The target is 16S rRNA m(2)G 1207 methyltransferase from Bacillota.

Target sequence: MAEHYYSENPTSGHDIKRIRFDFKGCTLEFITDAGVFSRGKIDTGSSVLLNALPDRLSGRVLDMGCGYGAIGISIAKAYQDVEVVMVDINSRAVELAQGNIKLNSINNATVYQSDGFAQVEGLFDIIVSNPPIRAGKRVVYAIFEQCAIYLKSGGEFYVVIQKKQGAESAMAKLAEIYGNCEKVARDGGYWVLRCVNSYGN

Starting binder sequence: SELKRTYIKIRDAIEIMAKLKPILKVLAKEGEAGDEEAKDKYAENLTFYQNLQRKLARNIVKFGELLANGASLAEIN

Predicted complex (target, then binder):
């Protein structure tokens, strides 16, 4: 009875929260740890990125730095022709995301721990990321470069960055790496940037 | 099928390694010329390449085991 709610009771900094999120006619629920992740709602950057995605997606999708699964699980739920791979360096994030895959009855997504691309296998049609800005520009830009390597020819990279956290610099860096970069959405202080891997692999 | 997934992993690893080879060559040359950032990037990309080599080797073994256990090459088409 009350123990079901206290199985979410914080232990050593854990503050378990349940979030509801509506996306493309689907209702999703997420279990998160407010001491580690967003408090009580889907991260705004993740929501802005999701709303900027095209109506149709297909193939293999990578959610690089997936957190508790907001972006990757929402994609897996709303798009029927995708297989989603989700990775994060944080083992707690992976545990939460695995639980959230089950909670939303997702059968076309997997999640595992990876230090950037170290554990990632295969090429992707689409890579999405709400990158860890606190890790610094060097780490974020390394992710941008590695995404280009792991994309199939014609594959696309979508990233969300706040303007005040260097979205203009990021756009310039992405244009340097990919030879293109388009701002496909702006919402408040968030930009969604899209790059196409046109390099002949 | 498991055989097809393993085949695709092998194919993709080879393609990623082929993309990394020229990057490693450029970074090695720039590092030898004194570019410290290039040295750091070289070490990072070499680690990725070596991890890919190990995963490629495991998937080649797995591919052979699947064939030995009755999987058919027709599954790849």
């Amino acid at each position: 009875m009350a123990e079901h709610y206290y199985s979410e009771n914080p232990t050593s900094g854990h503050d378990i929260k349940r979030i509801r999120f509506d996306f493309k006619g689907c209702t999703l629920e997420f279990i998160t740890d407010a001491g580690v992740f967003s408090r009580g709602k889907i991260d705004t950057g993740s929501s802005v990125l999701l709303n900027a995605l095209p109506d149709r997606l297909s193939g293999r999708v990578l959610d690089m730095g997936c957190g508790y699964g907001a972006i990757g699980i929402s994609i897996a739920k709303a798009y029927q022709d995708v297989e989603v791979v989700m990775v994060d360096i944080n083992s707690r994030a992976v545990e939460l995301a695995q639980g959230n895959i089950k909670l939303n009855s997702i059968n076309n997504a997997t999640v595992y721990q990876s230090d950037g691309f170290a554990q990632v296998e295969g090429l992707f049609d689409i890579i999405v990321s709400n990158p860890p800005i606190r890790a610094g520009k060097r780490v974020v830009y390394a992710i941008f470069e590695q995404c280009a390597i792991y994309l199939k020819s014609g594959g696309e990279f979508y990233v969300v960055i706040q303007k005040k956290q260097g979205a203009e610099s990021a756009m310039a860096k992405l244009a340097e790496i990919y030879g293109n970069c388009e701002k496909v959405a702006r919402d408040g202080g968030y930009w969604v940037l899209r790059c196409v891997n046109s390099y002949g692999n | 099928s498991e055989l097809k997934r393993t085949y695709i992993k092998i194919r993709d690893a080879i393609e990623i390694m082929a993309k990394l080879k020229p990057i490693l060559k450029v970074l090695a040359k720039e590092g030898e010329a004194g570019d410290e950032e290039a040295k750091d990037k070289y070490a990072e990309n070499l680690t990725f390449y070596q991890n890919l080599q190990r995963k490629l080797a495991r998937n080649i073994v797995k591919f052979g085991e699947l064939l030995a256990n009755g999987a058919s090459l027709a599954e790849i088409n």

All structures and binding effects described here are computed estimates that only experiments could confirm.

Problem: The starting binder is the first reference. What does Lys19Tyr, in its first helix, do to predicted binding?

Solution: The mutant is expected to be a much weaker binder, so the reference stands. Binder Lys19 hydrogen-bonds to the backbone of target Ile149 and Leu151 and rests against Ile149. With tyrosine, the binder cannot be placed reliably, perhaps because a rigid ring cannot reach that backbone as a flexible, positive side chain does.

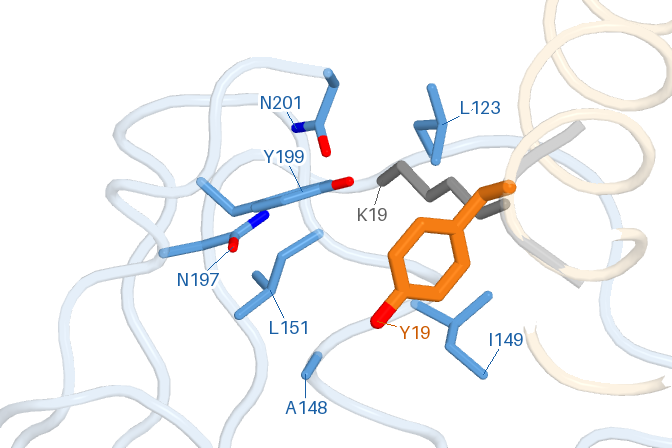
Lys19Tyr overlaid on the reference near target Ile149 and Leu151, with the old side chain gray, the new one orange and target residues blue. Dashes in these pictures mark polar contacts in a single prediction; the text counts only contacts that most of the models share.

Problem: How does the binder fare with Glu15Gln in the first helix and Asn45Gln in the second?

Solution: Predicted binding is about the same, and neither change is kept. Binder residue 15 lies against target Leu123 with or without its charge. Binder Gln45 hydrogen-bonds to target Gln146, where asparagine has no lasting contact, but the pair brings no net benefit.

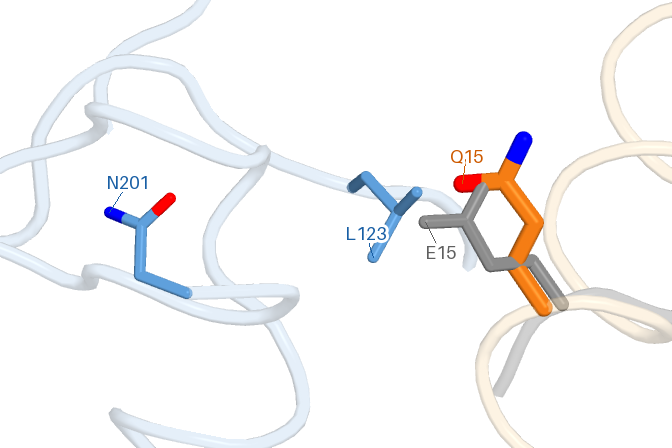
Glu15Gln beside target Leu123 and Asn201.

Problem: What follows from Lys9Ile, in the first helix?

Solution: This change is predicted to diminish binding sharply and is dropped. Binder Lys9 forms a salt bridge with target Glu121, whereas the mutant has no dependable binding arrangement. Isoleucine probably suffers because it removes a polar interaction and offers none in return.

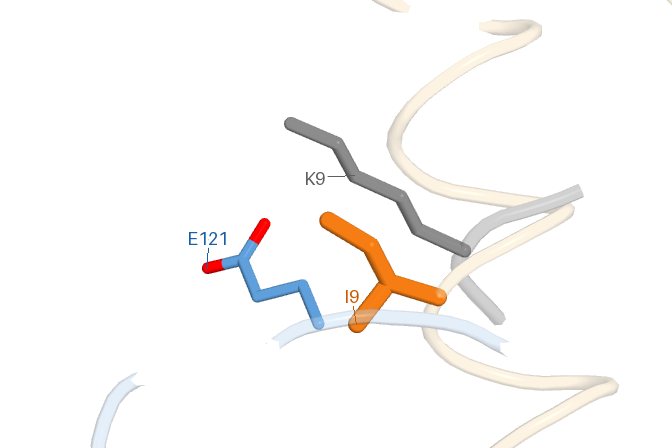
Lys9Ile beside target Glu121.

Problem: How does Lys41Asn, in the second helix, compare with the reference?

Solution: A far weaker binder is expected, so Lys41 stays. This lysine pairs with target Glu145, and without it the binder's placement becomes uncertain. Asparagine is polar but short and neutral, which suggests that reach, positive charge or both matter here.

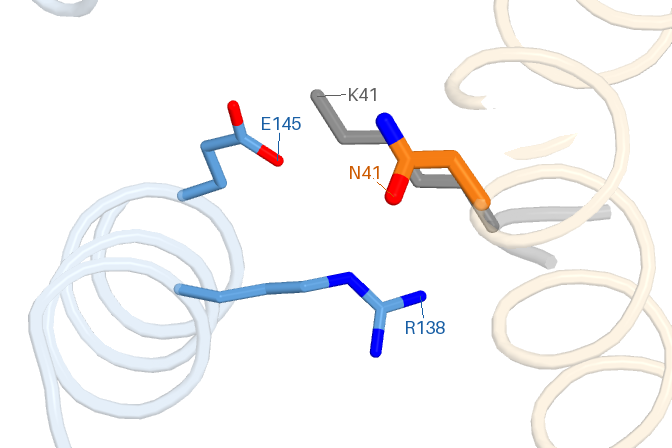
Lys41Asn with target Arg138 and Glu145.

Problem: What is the effect of Lys19Arg, in the first helix?

Solution: It is predicted to boost binding, and this mutant becomes the reference. Arginine preserves the backbone hydrogen bonds to target Ile149 and Leu151 and the packing against Ile149, while also reaching target Tyr199. Its longer side chain and flat, hydrogen-donating tip appear to do lysine's job while covering more surface.

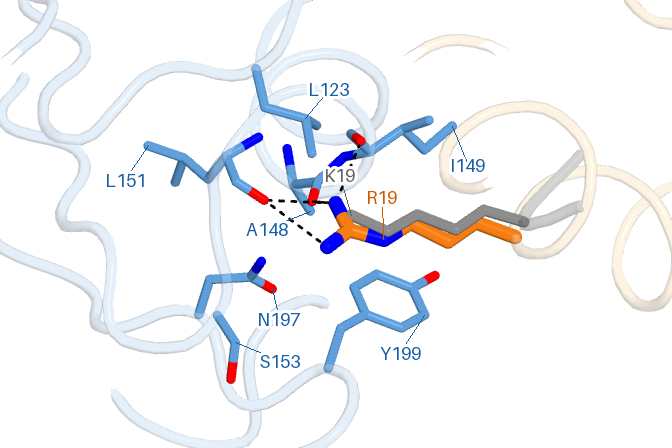
Lys19Arg among target Ile149, Leu151 and Tyr199.

Problem: With Arg19 in place, what does Ala68Lys do in the second helix?

Solution: Binding is expected to be essentially unaltered, and alanine is retained. Neither side chain makes a persistent contact with the target, so the added charge seems to have no partner.

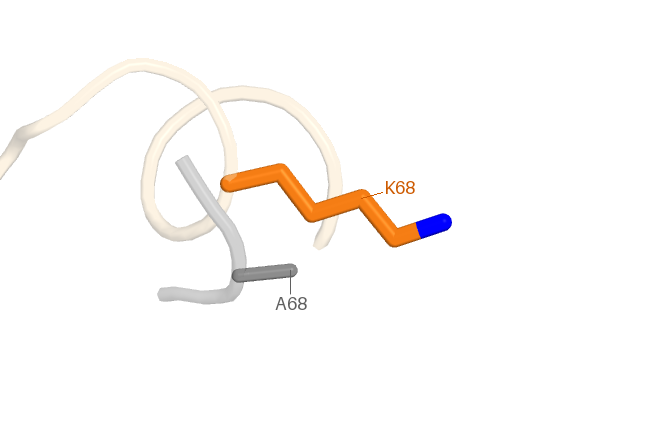
Ala68Lys, with no target residue near enough to show.

Problem: How does the second helix respond to Leu52Phe?

Solution: The mutant is expected to be a weaker binder and is set aside. Binder Leu52 only grazes target Tyr150. Phenylalanine makes fuller contact with it, but binder Lys55 loses its hydrogen bond to the backbone of target Ala118. The bulky ring may gain its packing at the expense of the fit nearby.

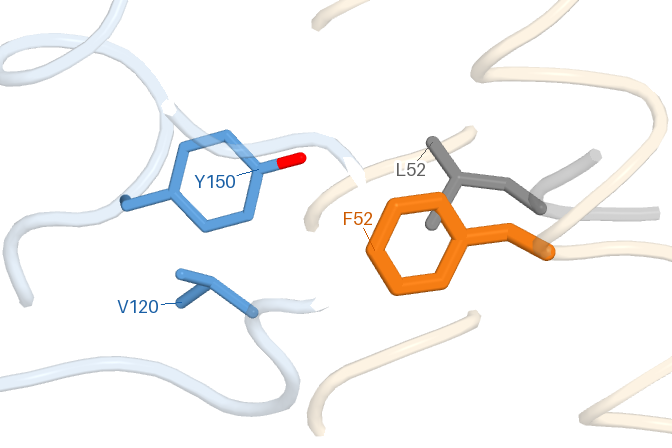
Leu52Phe near target Val120 and Tyr150.

Problem: What happens with Ile16Ser, in the first helix?

Solution: Predicted binding falls steeply, leaving the reference as it is. Binder Ile16 nestles against target Leu123, Ile149 and Tyr150. Serine holds none of these contacts, and the binder sits differently on the target. This hydrophobic patch seems to need a substantial nonpolar partner.

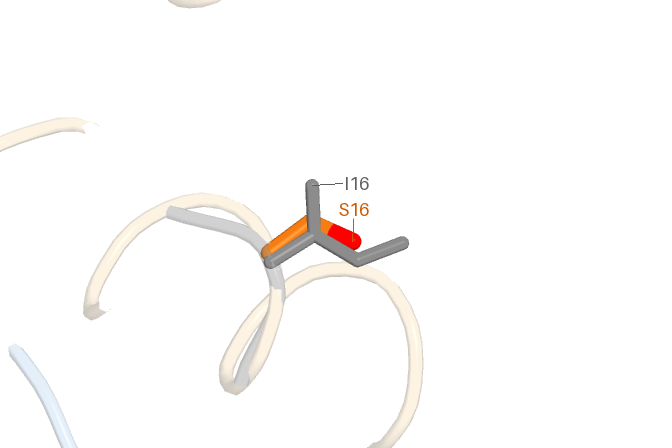
Ile16Ser with the reference overlaid on the mutant, and no target residue near enough to show.

Problem: What do Glu15Asp and Ile23Val do together in the first helix?

Solution: They are predicted to diminish binding greatly, and both are discarded. Each shortens a side chain by one carbon. Binder Asp15 only brushes target Leu123, where glutamate packs, and binder Val23 loses isoleucine's contact with target Ile149. Lost reach is a plausible cause, though neither change can be singled out.

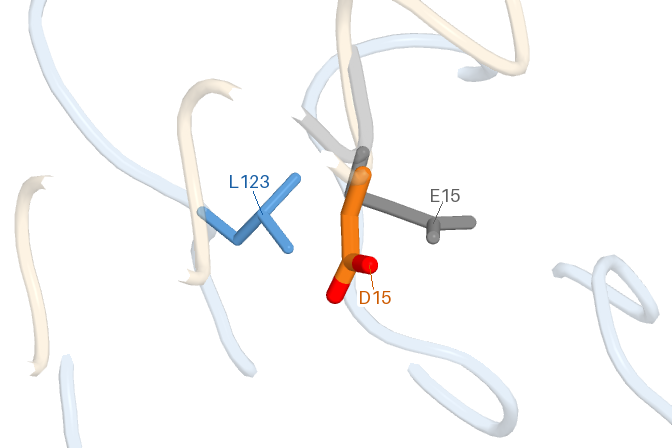
Glu15Asp beside target Leu123.

Problem: Does Phe48Trp, in the second helix, alter predicted binding?

Solution: The prediction is roughly unchanged, and the change is not carried forward. Both rings lie against target Phe117, but tryptophan touches target Gln146 in place of Tyr150. The exchange appears to be an even one.

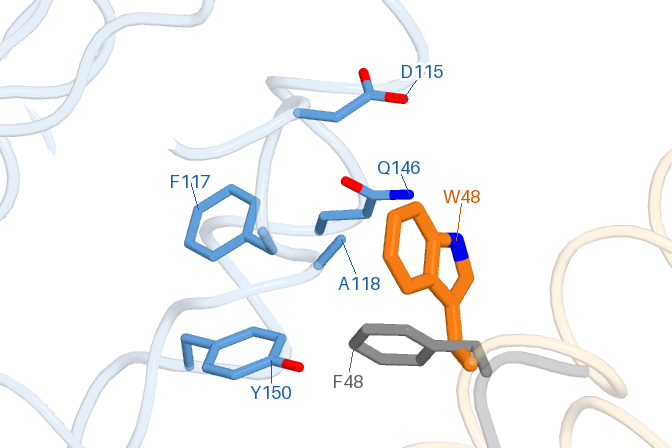
Phe48Trp among target Phe117, Gln146 and Tyr150.

Problem: What results from combining Ile16Lys in the first helix with Glu44Lys in the second?

Solution: This mutant is expected to be a much weaker binder and is not kept. No trustworthy bound arrangement emerges. One change puts a charge where binder Ile16 meets the hydrophobic patch, and the other reverses the charge of binder Glu44, which forms a salt bridge with target Arg138. Either could account for the loss.

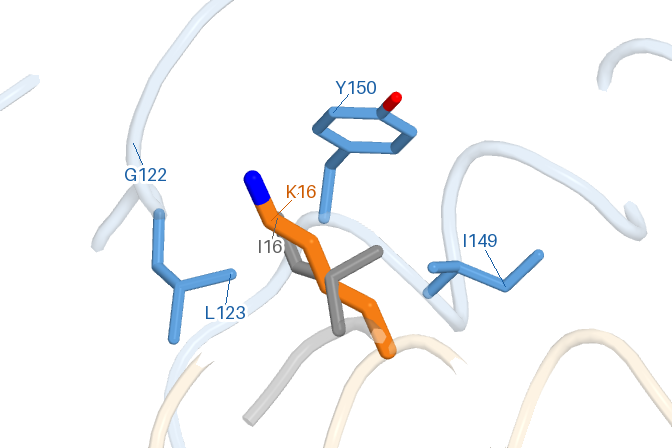
Ile16Lys with target Leu123, Ile149 and Tyr150.

Problem: At the same positions, what about Ile16Val with Glu44Gln?

Solution: The pair is predicted to diminish binding, so the reference holds. Binder Val16 still touches target Leu123 and Tyr150 but no longer Ile149. Binder Gln44 gives up the salt bridge to target Arg138 and merely skims Ala142. Lost packing and lost charge pairing may both contribute.

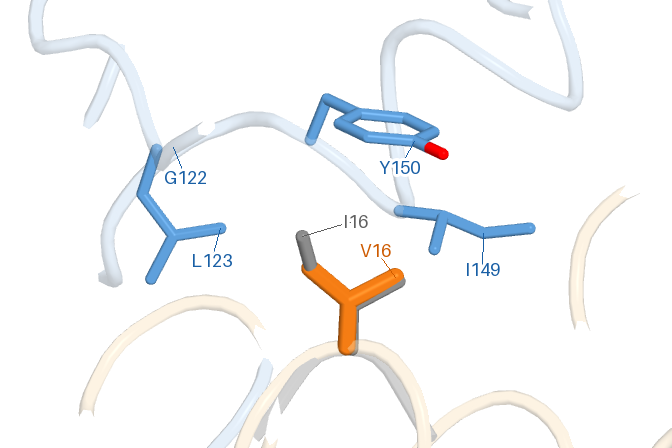
Ile16Val with target Leu123, Ile149 and Tyr150.

Problem: How does Asp12Leu, in the first helix, affect the design?

Solution: Much weaker binding is predicted, and aspartate stays. Binder Asp12 sits against target Gly122 and Leu123 and hydrogen-bonds to the Leu123 backbone. The leucine side chain cannot make that bond, which may be why the mutant's position on the target is unresolved.

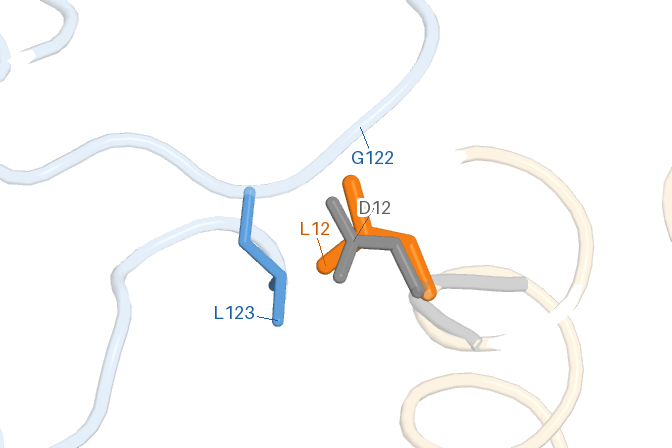
Asp12Leu overlaid on the reference near target Gly122 and Leu123.

Problem: What does Leu52Glu do in the second helix?

Solution: It is predicted to boost binding greatly, giving a new reference with Arg19 and Glu52. Where leucine hardly meets target Tyr150, glutamate both packs against it and hydrogen-bonds to it. Binder Lys55 also gains a hydrogen bond to the backbone of target Phe117, and binder Asn59 gains one to target Glu121. Set beside the phenylalanine result, this suggests that the site favors a partner for the tyrosine hydroxyl over nonpolar bulk.

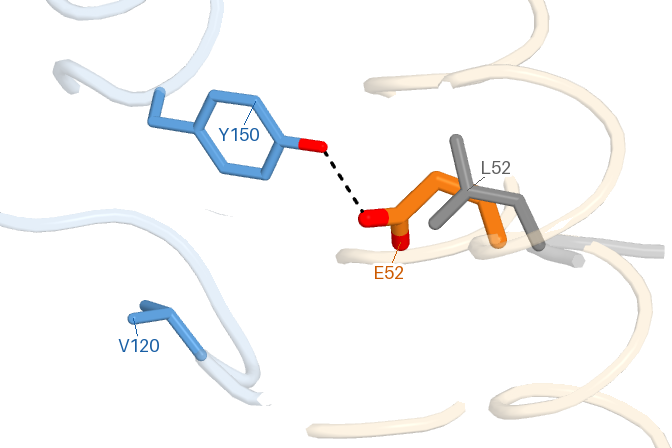
Leu52Glu near target Val120 and Tyr150.

Problem: On this reference, what comes of Lys9Tyr in the first helix with Phe48Leu in the second?

Solution: The mutant is expected to be a stronger binder, and both changes are kept. Binder Tyr9 loses the salt bridge to target Glu121 but still lies against that residue, adding contact with target Gly122 and a hydrogen bond to target Arg60. Binder Leu48 touches target Gln146, as Phe48 does in this reference. Unlike isoleucine, tyrosine may make up for the salt bridge with a new polar contact, although the gain cannot be assigned to either change alone.

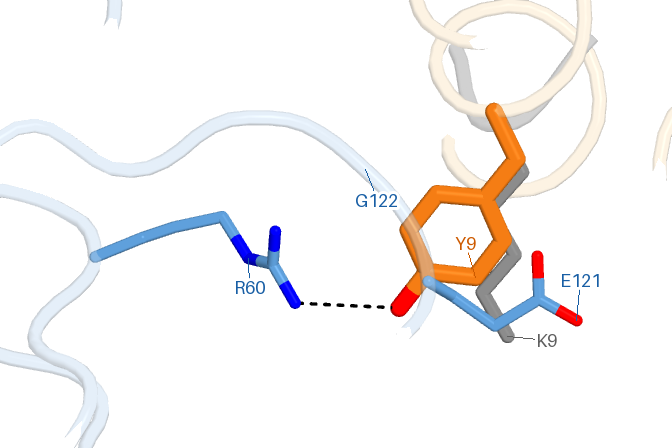
Lys9Tyr among target Arg60, Glu121 and Gly122.

The best design overall carries Lys9Tyr, Lys19Arg, Phe48Leu and Leu52Glu. Its interface is modelled with confidence, and it is expected to be a far stronger binder than the start.

Final binder sequence: SELKRTYIYIRDAIEIMARLKPILKVLAKEGEAGDEEAKDKYAENLTLYQNEQRKLARNIVKFGELLANGASLAEIN

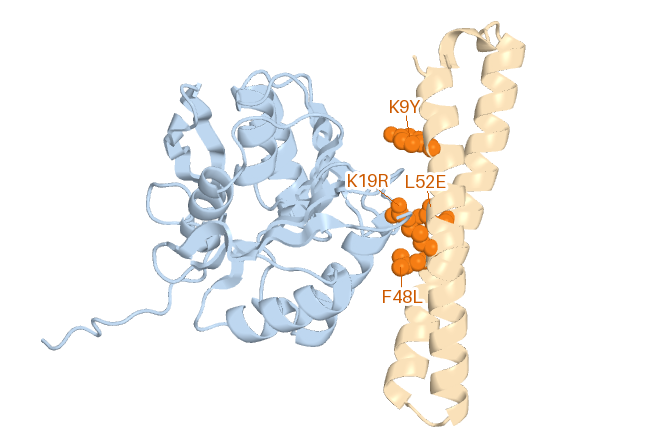
The whole final complex, with the target pale blue, the binder pale orange and the side chains that differ from the start as orange spheres.

The predictions favor a binder that covers the target's Leu123, Ile149 and Tyr150 patch and surrounds it with polar contacts. On the binder's first helix, that means a full-sized hydrophobic residue such as Ile16, Asp12 to bond with the target backbone at Leu123, and Arg19 to bond with it at Ile149 and Leu151. Position 9 appears to suit a long side chain with a polar tip. On the second helix, the predictions favor Lys41 opposite target Glu145, Glu52 opposite target Tyr150 and, on the evidence of paired changes only, Glu44 opposite target Arg138. Binder positions 48 and 68 seem more tolerant.

They disfavor serine at binder position 16, aromatic rings at 19 or 52, purely aliphatic side chains at 9 or 12, a short neutral residue at 41, and shortening 15 and 23 together.